Q: The site on UPF0122 protein FN1394, from Fusobacterium nucleatum subsp. nucleatum, is a mostly helical surface where hydrophobic side chains lie among charged ones. How does a binder cover the oily parts without burying charges unpaired? The starting point is a 91-residue minibinder.

Target: MILDEFVEIANLLEIYSSLLSEKQKEYLEDHFENDLSLSEIAKNNNVSRQAIYDNIKRGVALLYDYEDKLKFYQMKKNIRKELVDLKEDFTKENLEKIIENLL

Starting binder: SSSVSDDDDDREMAELLLDVADLLSKELGMEQAAEFLVYLYLKAMFPGLSDKQLDELVEDFAKDFEKAKDDEEQVKAIMKAIKKALKKAAQ

The predicted pose of the binder on its target:
């Protein structure tokens, strides 16, 4: 897994974690936000490493499925870029462009 | 890198929205600028919400924002509005 994909999954998790089961949320947060290895998570929860791997794999698939359907991460990135650009060059013209681009 | 809480990304967005609202407030007043930008953000972020749902979310936000005593409470009011909108849009 490349660094950009790891960061992407962490961002998706931050957006969609409330839609996951409590245990699945916990395992994904442990791995992607708190940097625990699968072996450490398995030890902490007294389950096999394979069970943790399978759960995390399903959880990641769910995150991408939510994003494919809802696009909340992509929309947030687009809006952040537009607002940062507006803050850096705040004019009536640029505000009007953002309204047209976002709405 | 340090641990990231569930609220860190929403907090960064809320702070950005407030910075832009401060700039816009020179034209509209701070309460009106904040309401406009929260409306703009929620509508763009969650296009599946109806106009009625957006109006209710912004009205709830406006009540929280009016009562806010400092920047921290203003940030929290925006974060609350974002979280409420996400839950509604994901249903």
């Amino acid at each position: 897994m490349i660094l950009d994909e790891f960061v992407e999954i962490a961002n998706l998790l931050e957006i969609y974690s409330s839609l996951l089961s409590e245990k699945q949320k916990e395992y994904l947060e442990d791995h992607f936000e708190n940097d625990l290895s699968l072996s450490e998570i398995a030890k902490n929860n007294n389950v096999s490493r394979q069970a943790i791997y399978d759960n995390i794999k399903r959880g990641v698939a769910l995150l991408y499925d939510y994003e494919d359907k809802l696009k909340f991460y992509q929309m947030k990135k687009n809006i952040r870029k537009e607002l940062v650009d507006l803050k850096e060059d705040f004019t009536k013209e640029n505000l009007e462009k953002i309204i047209e681009n976002l709405l | 890198s340090s641990s990231v809480s569930d609220d860190d990304d929403d907090r960064e967005m809320a702070e950005l929205l407030l910075d832009v609202a401060d700039l816009l407030s020179k034209e509209l007043g701070m309460e009106q600028a904040a309401e406009f930008l929260v409306y703009l953000y929620l509508k763009a972020m969650f296009p599946g919400l109806s106009d009625k749902q957006l109006d209710e979310l912004v009205e709830d936000f406006a009540k929280d924002f009016e009562k806010a005593k400092d920047d921290e409470e203003q940030v929290k009011a925006i974060m609350k509005a974002i979280k409420k909108a996400l839950k509604k849009a994901a249903q």

A: Every structure and binding outcome here comes from computed models of the complex, not from measurement. Each trial makes replacements in the best binder so far, called the reference.

Q: True or false: relative to the starting binder, Leu23 to Lys, Tyr41 to Phe, Ala44 to Ile and Met45 to Val are predicted to favor binding.

A: False; they are predicted to disfavor it. In the reference, binder Leu23 touches target Phe90, while Tyr41, Ala44 and Met45 of binder helix 2 gather around target Ile79. The variant has no reliable pose, so crowding by the branched side chains is only a possibility.

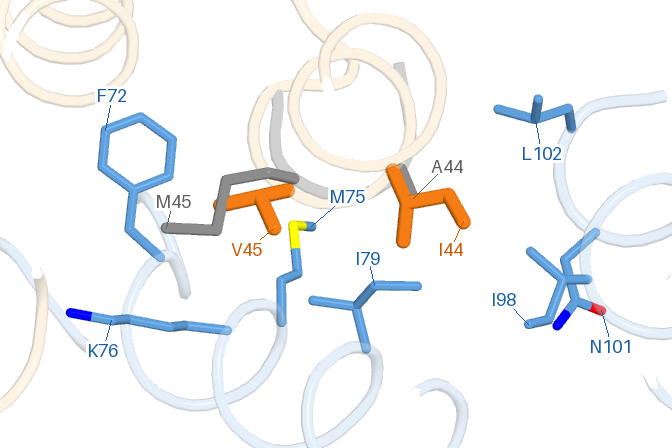
Ala44 to Ile and Met45 to Val near target Phe72, Ile79 and Leu102, with old side chains gray, new ones orange and target residues blue. These views use one predicted model apiece and draw its polar contacts as dashes; the text counts only contacts that most of the models share.

Q: Does a variant with Asp6 to Ser, Val20 to Met and Met45 to Ile lose or gain modelled affinity?

A: It loses predicted affinity. Serine removes a negative charge near target Glu33, but the other replacements alter residues resting on target Leu86 and on Phe72, Met75, Lys76 and Ile79. The new complex is too uncertain to show which matters.

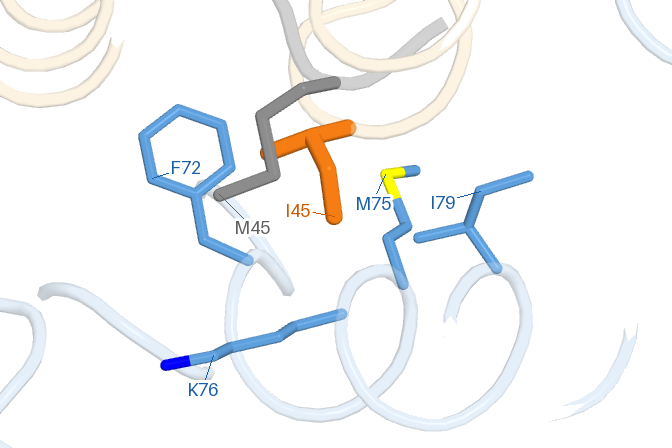
Met45 to Ile beside target Phe72, Met75, Lys76 and Ile79.

Q: What would you expect Val20 to Leu, Tyr39 to Lys, Met45 to Ala and Leu86 to Phe to do to binding?

A: Probably strengthen it, by the prediction, so this becomes the reference. In helix 1, valine reaches only target Leu86, whereas leucine adds Leu83, Lys87 and Phe90. In helix 4, binder Phe86 keeps target Phe72 and adds Ile15, Tyr16 and Leu19. Binder Ala45 only grazes the surface methionine covers, and position 39 makes no lasting contact either way. Binder Glu12 also gains a salt bridge to target Arg80. Broader hydrophobic coverage plausibly helps, though no replacement is isolated.

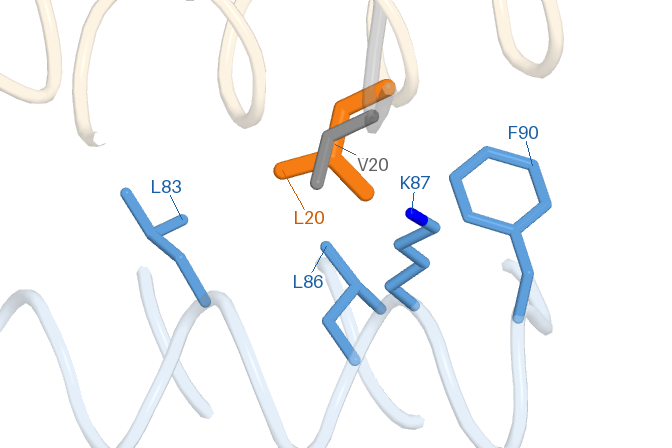
Val20 to Leu among target Leu83, Leu86, Lys87 and Phe90.

Q: Do Ser3 to Leu, Val4 to Gln, Asp6 to Tyr and Glu12 to Arg improve computed binding, or are they a liability?

A: They are a predicted liability. Binder positions 3 and 4 have no stable contacts to lose, and Asp6 lies against target Glu14. No dependable pose emerges, but arginine at 12 may turn the attraction to target Arg80 into repulsion.

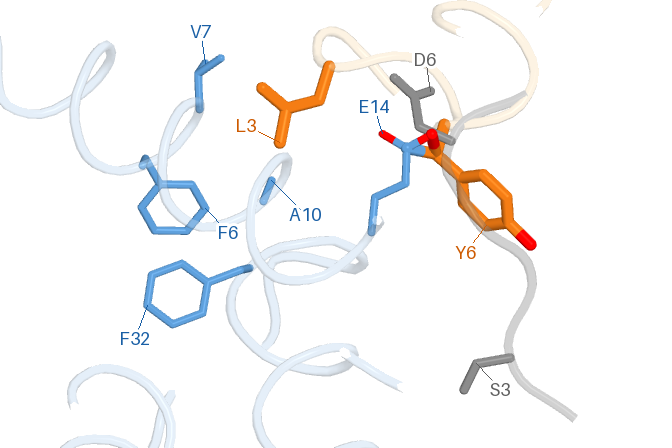
Ser3 to Leu and Asp6 to Tyr near target Phe6, Glu14 and Phe32, with the old binder overlaid on the new pose.

Q: Do Asp9 to Arg, Met13 to Phe, Ala45 to Arg and Phe86 to Met leave modelled binding unchanged?

A: No, predicted binding drops sharply. In the reference, binder Asp9 pairs with target Lys76 and Arg80, and binder Met13 leans on that arginine. The variant's placement is uncertain, but adding positive charge there and removing the ring at binder position 86 could both hurt.

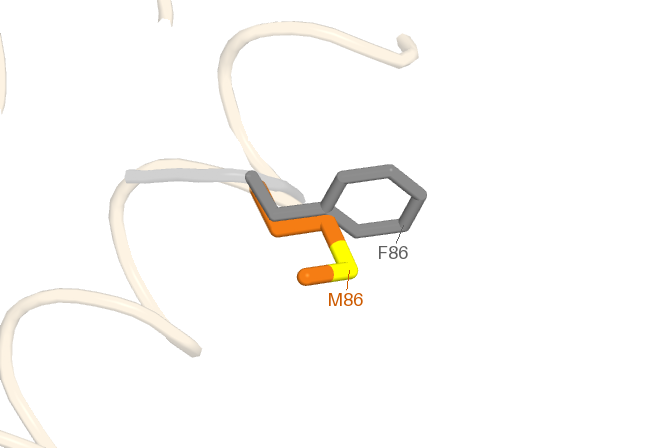
Phe86 to Met, with the old binder overlaid on the new pose and no target residue within drawing range.

Q: Is a variant with Leu20 to Trp, Leu40 to Phe and Pro47 to Tyr predicted to bind less well than the reference?

A: Yes, much weaker binding is predicted. Binder Leu20 already nestles between target Leu83 and Phe90, binder Leu40 skims the patch around target Ile99, and the binder's loop residue Pro47 meets target Met75. Large rings may not fit, though there is no trustworthy pose to confirm it.

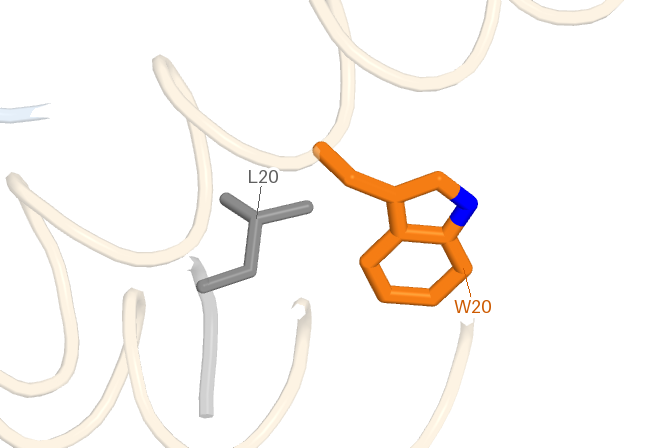
Leu20 to Trp, with the old binder superposed on the new pose and no target residue near enough to draw.

Q: True or false: Asp6 to His, Leu24 to Met and Ala45 to Ile are expected to favor binding.

A: False; they disfavor it in the model. Binder Leu24 rests on target Phe90 in the reference, and the new contacts are unresolved. Isoleucine at 45 again accompanies a loss, suggesting that branching suits this position poorly.

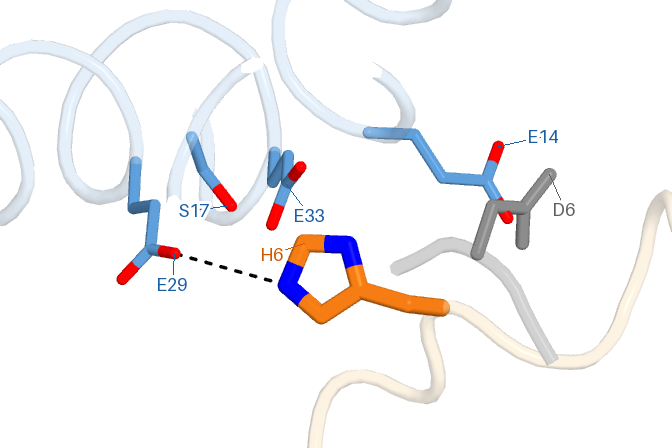
Asp6 to His near target Glu14, Ser17, Glu29 and Glu33.

Q: With Val4 to Asp, Asp9 to Arg, Glu12 to Lys and Tyr41 to Phe, is computed affinity lost or gained?

A: Much of the predicted affinity is lost. Both binder acids that pair with target Arg80 become positive. Repulsion is a reasonable inference, although the variant cannot be placed reliably.

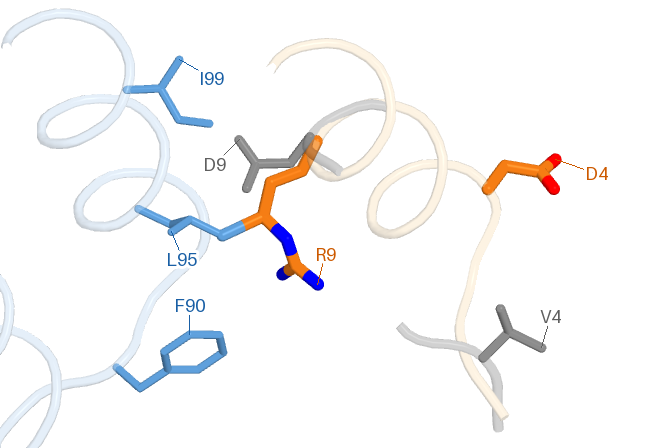
Asp9 to Arg and Val4 to Asp with target Phe90, Leu95 and Ile99, the old binder overlaid on the new pose.

Q: What are Asp6 to Arg, Met13 to Glu and Phe86 to Trp predicted to do to binding, if anything?

A: They are expected to weaken it. The new charges look complementary to target Glu14 and Arg80, but no convincing pose shows them pairing. Glutamate may sacrifice methionine's packing on Arg80, and tryptophan may be too large for the space by target Leu19 and Phe72.

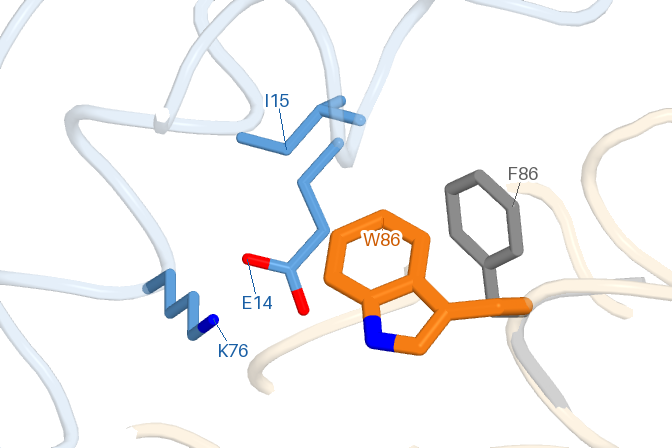
Phe86 to Trp with target Glu14, Ile15 and Lys76, the old binder superposed on the new pose.

Q: Are Leu23 to Glu, Ala45 to Phe and Asp60 to Glu an improvement or a liability?

A: A liability for modelled binding. Binder Asp60, in helix 3, has no steady partner on the target. The new arrangement is unclear, but a charge against target Phe90 or a bulky ring beside target Phe72 and Ile79 could be responsible.

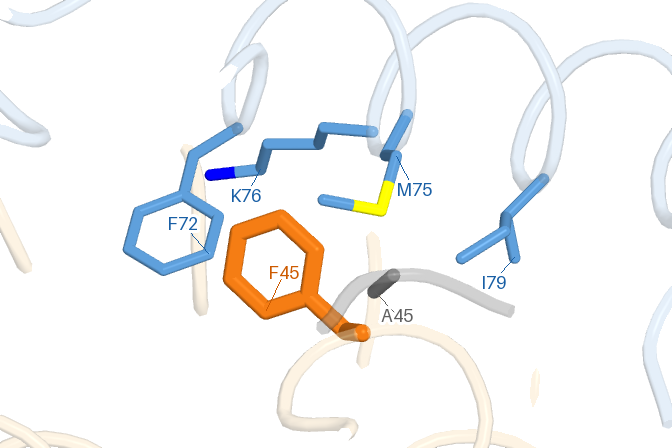
Ala45 to Phe beside target Phe72, Met75, Lys76 and Ile79.

Q: Is predicted binding unchanged by Ser3 to Asp, Asp9 to Arg and Asp10 to Ala?

A: No, computed binding falls steeply. Of these binder residues, only Asp9 steadily engages the target in the reference, through Lys76 and Arg80; the variant has no settled pose. Each trial with arginine at 9 shows a large loss, which implicates charge reversal without isolating it.

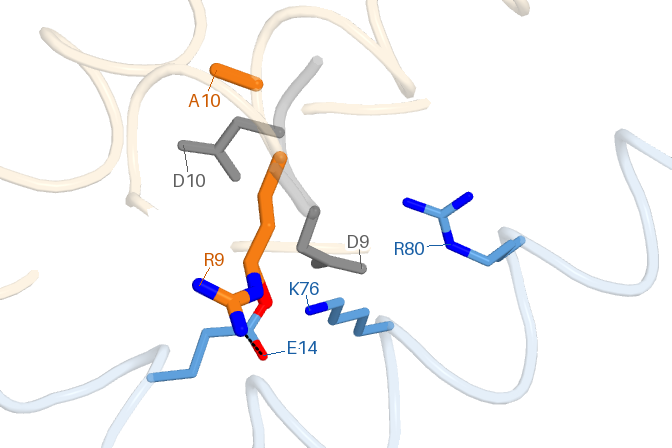
Asp9 to Arg and Asp10 to Ala near target Glu14, Lys76 and Arg80.

Q: Is weaker binding predicted for Asp10 to Asn, Ala44 to Gly, Glu66 to Lys and Asp70 to Ser?

A: No; better binding is predicted, and this becomes the reference. Binder Ala44 presses on target Ile79 and Leu102, whereas glycine only brushes these and their neighbors. The other replaced positions make no lasting contact before or after. The pose shifts, bringing binder Leu40 onto target Ile99 and binder Tyr41 onto target Leu83. Losing a methyl group may let helix 2 settle differently, though the reduced negative charge could also contribute.

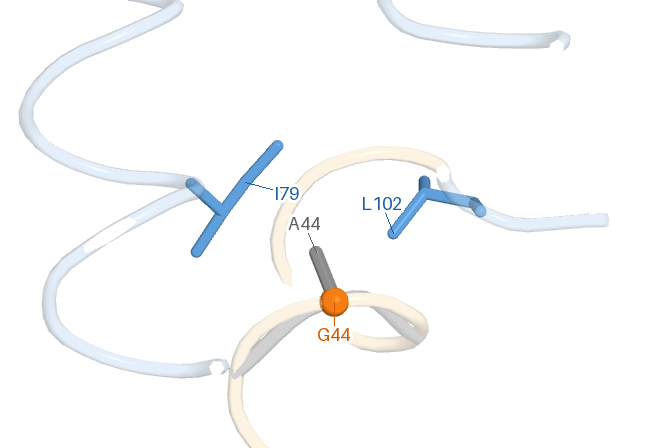
Ala44 to Gly by target Ile79 and Leu102, with the old binder overlaid on the new pose.

Q: True or false: Ser5 to Gly, Asp6 to Ser, Leu23 to Pro and Met30 to Pro are expected to favor binding.

A: False; predicted binding declines. Binder Pro23 keeps leucine's contact with target Phe90, binder Ser6 gains a hydrogen bond to target Glu14, and binder Ser1 gains others to target Glu33 and Asn34. These contacts do not explain the loss. Proline lacks a backbone amide hydrogen and may disturb the binder's helices.

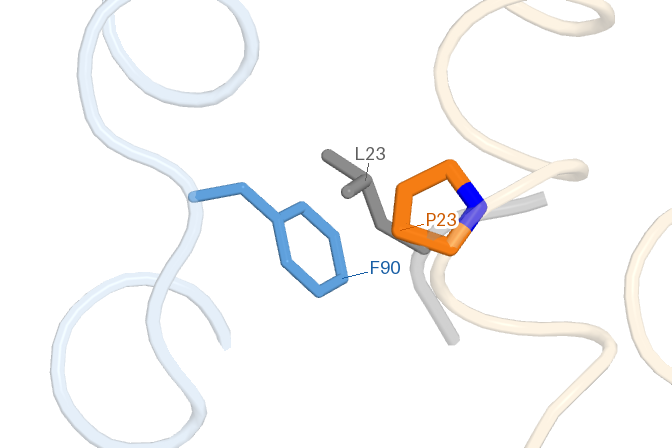
Leu23 to Pro against target Phe90.

Q: Do Asp6 to Ser, Leu23 to Pro and Phe46 to Tyr bring a loss or a gain in modelled affinity?

A: A predicted gain, and all are carried forward. In the binder's loop, Phe46 has no steady contact, but Tyr46 lies on target Phe72, joined by binder Phe86 and Ala89 as Pro47 leaves it. Binder Pro23 still meets target Phe90, and Ser6 grazes target Glu14. Since the previous trial shares those two replacements, the difference lies in adding Tyr46, omitting Gly5 and Pro30, or both.

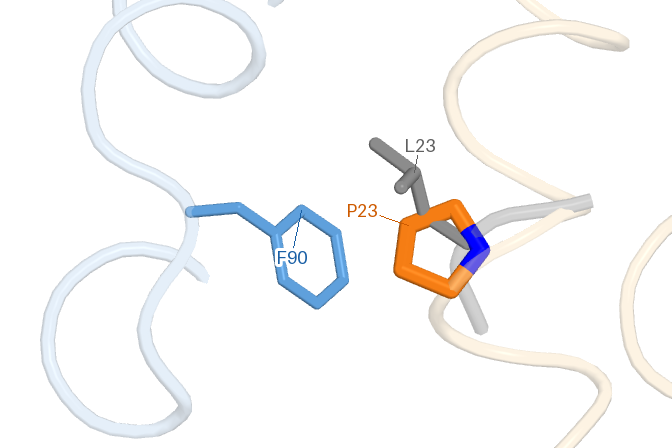
Leu23 to Pro beside target Phe90, with the old binder superposed on the new pose.

Q: What would you expect of Leu37 to Met alone?

A: Probably slightly stronger binding, by the prediction, so it joins the reference. Leucine at this helix 2 position has no stable target contact, while methionine just reaches target Leu83. A longer, flexible side chain at the rim of a hydrophobic patch fits a small gain.

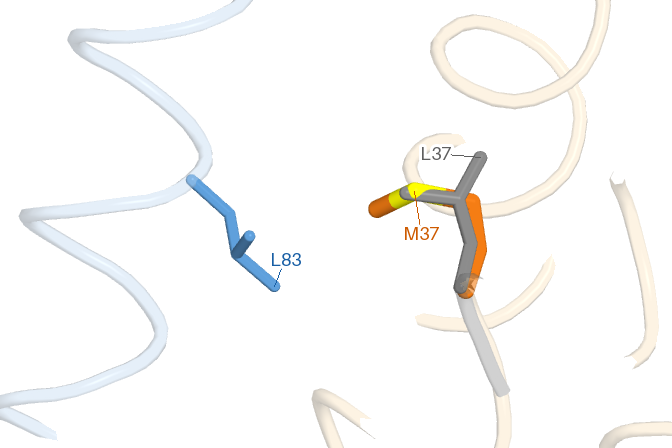
Leu37 to Met near target Leu83.

Q: Do Ser5 to Gly, Phe36 to Leu and Gln74 to Lys improve computed binding, or are they a liability?

A: They improve predicted binding slightly and are kept. Binder Leu36 retains target Ile99 but gives up Leu95. Binder Lys39, Leu40 and Lys43 gain contact with target Leu103, while Leu40 leaves target Leu102. Binder position 5 still skims target Glu14, and 74 remains without a partner. The smaller side chain may let helix 2 lean toward the target's end, but its effect is not isolated.

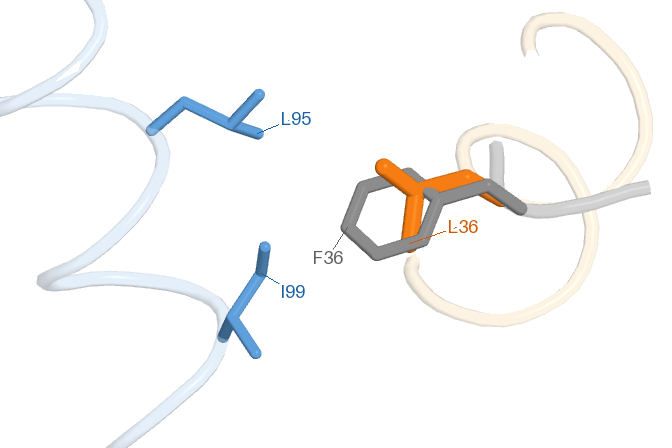
Phe36 to Leu beside target Leu95 and Ile99.

Q: Which design is best overall?

A: This last one, which has a confidently modelled interface and is predicted to bind far better than the start.

Final binder: SSSVGSDDDNREMAELLLDLADPLSKELGMEQAAELMVKLYLKGAYPGLSDKQLDELVEDFAKDFKKAKSDEEKVKAIMKAIKKAFKKAAQ

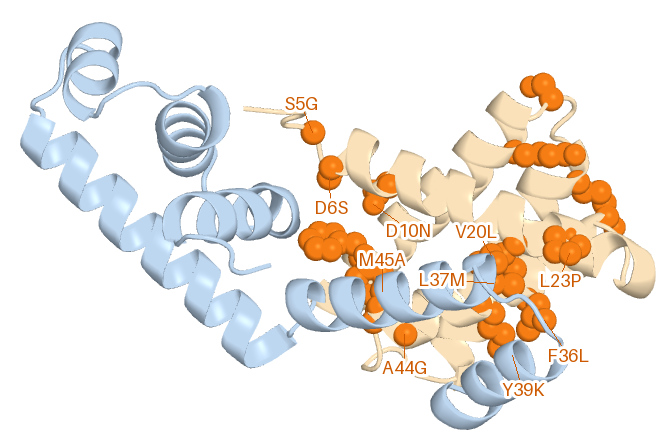
The whole final complex, with the target pale blue, the binder pale orange and side chains that differ from the start as orange spheres.

Q: What does this target want from a binder?

A: The predictions favor broad hydrophobic coverage bordered by acids. On binder helix 1, Leu16, Leu20, Pro23 and Leu24 cover the target from Leu83 to Leu95, while Glu12, Asp19 and Glu27 pair with target Arg80, Lys87 and Lys92. On helix 2, Leu36, Leu40 and Tyr41 supply nonpolar surface for target Ile79, Leu83 and Ile99, and binder Lys39 and Lys43 lie against target Leu103. Aromatic rings at binder positions 46 and 86 suit the patch around target Phe72, and very small residues are favored at binder positions 44 and 45.

The predictions disfavor positive charge at binder positions 9 and 12, although Asp9 has no salt bridge in the final model. They also argue against charge at 23, bulk or branching at 44 and 45, and tryptophan at 20 or 86. Because these preferences come from grouped replacements, each remains an inference.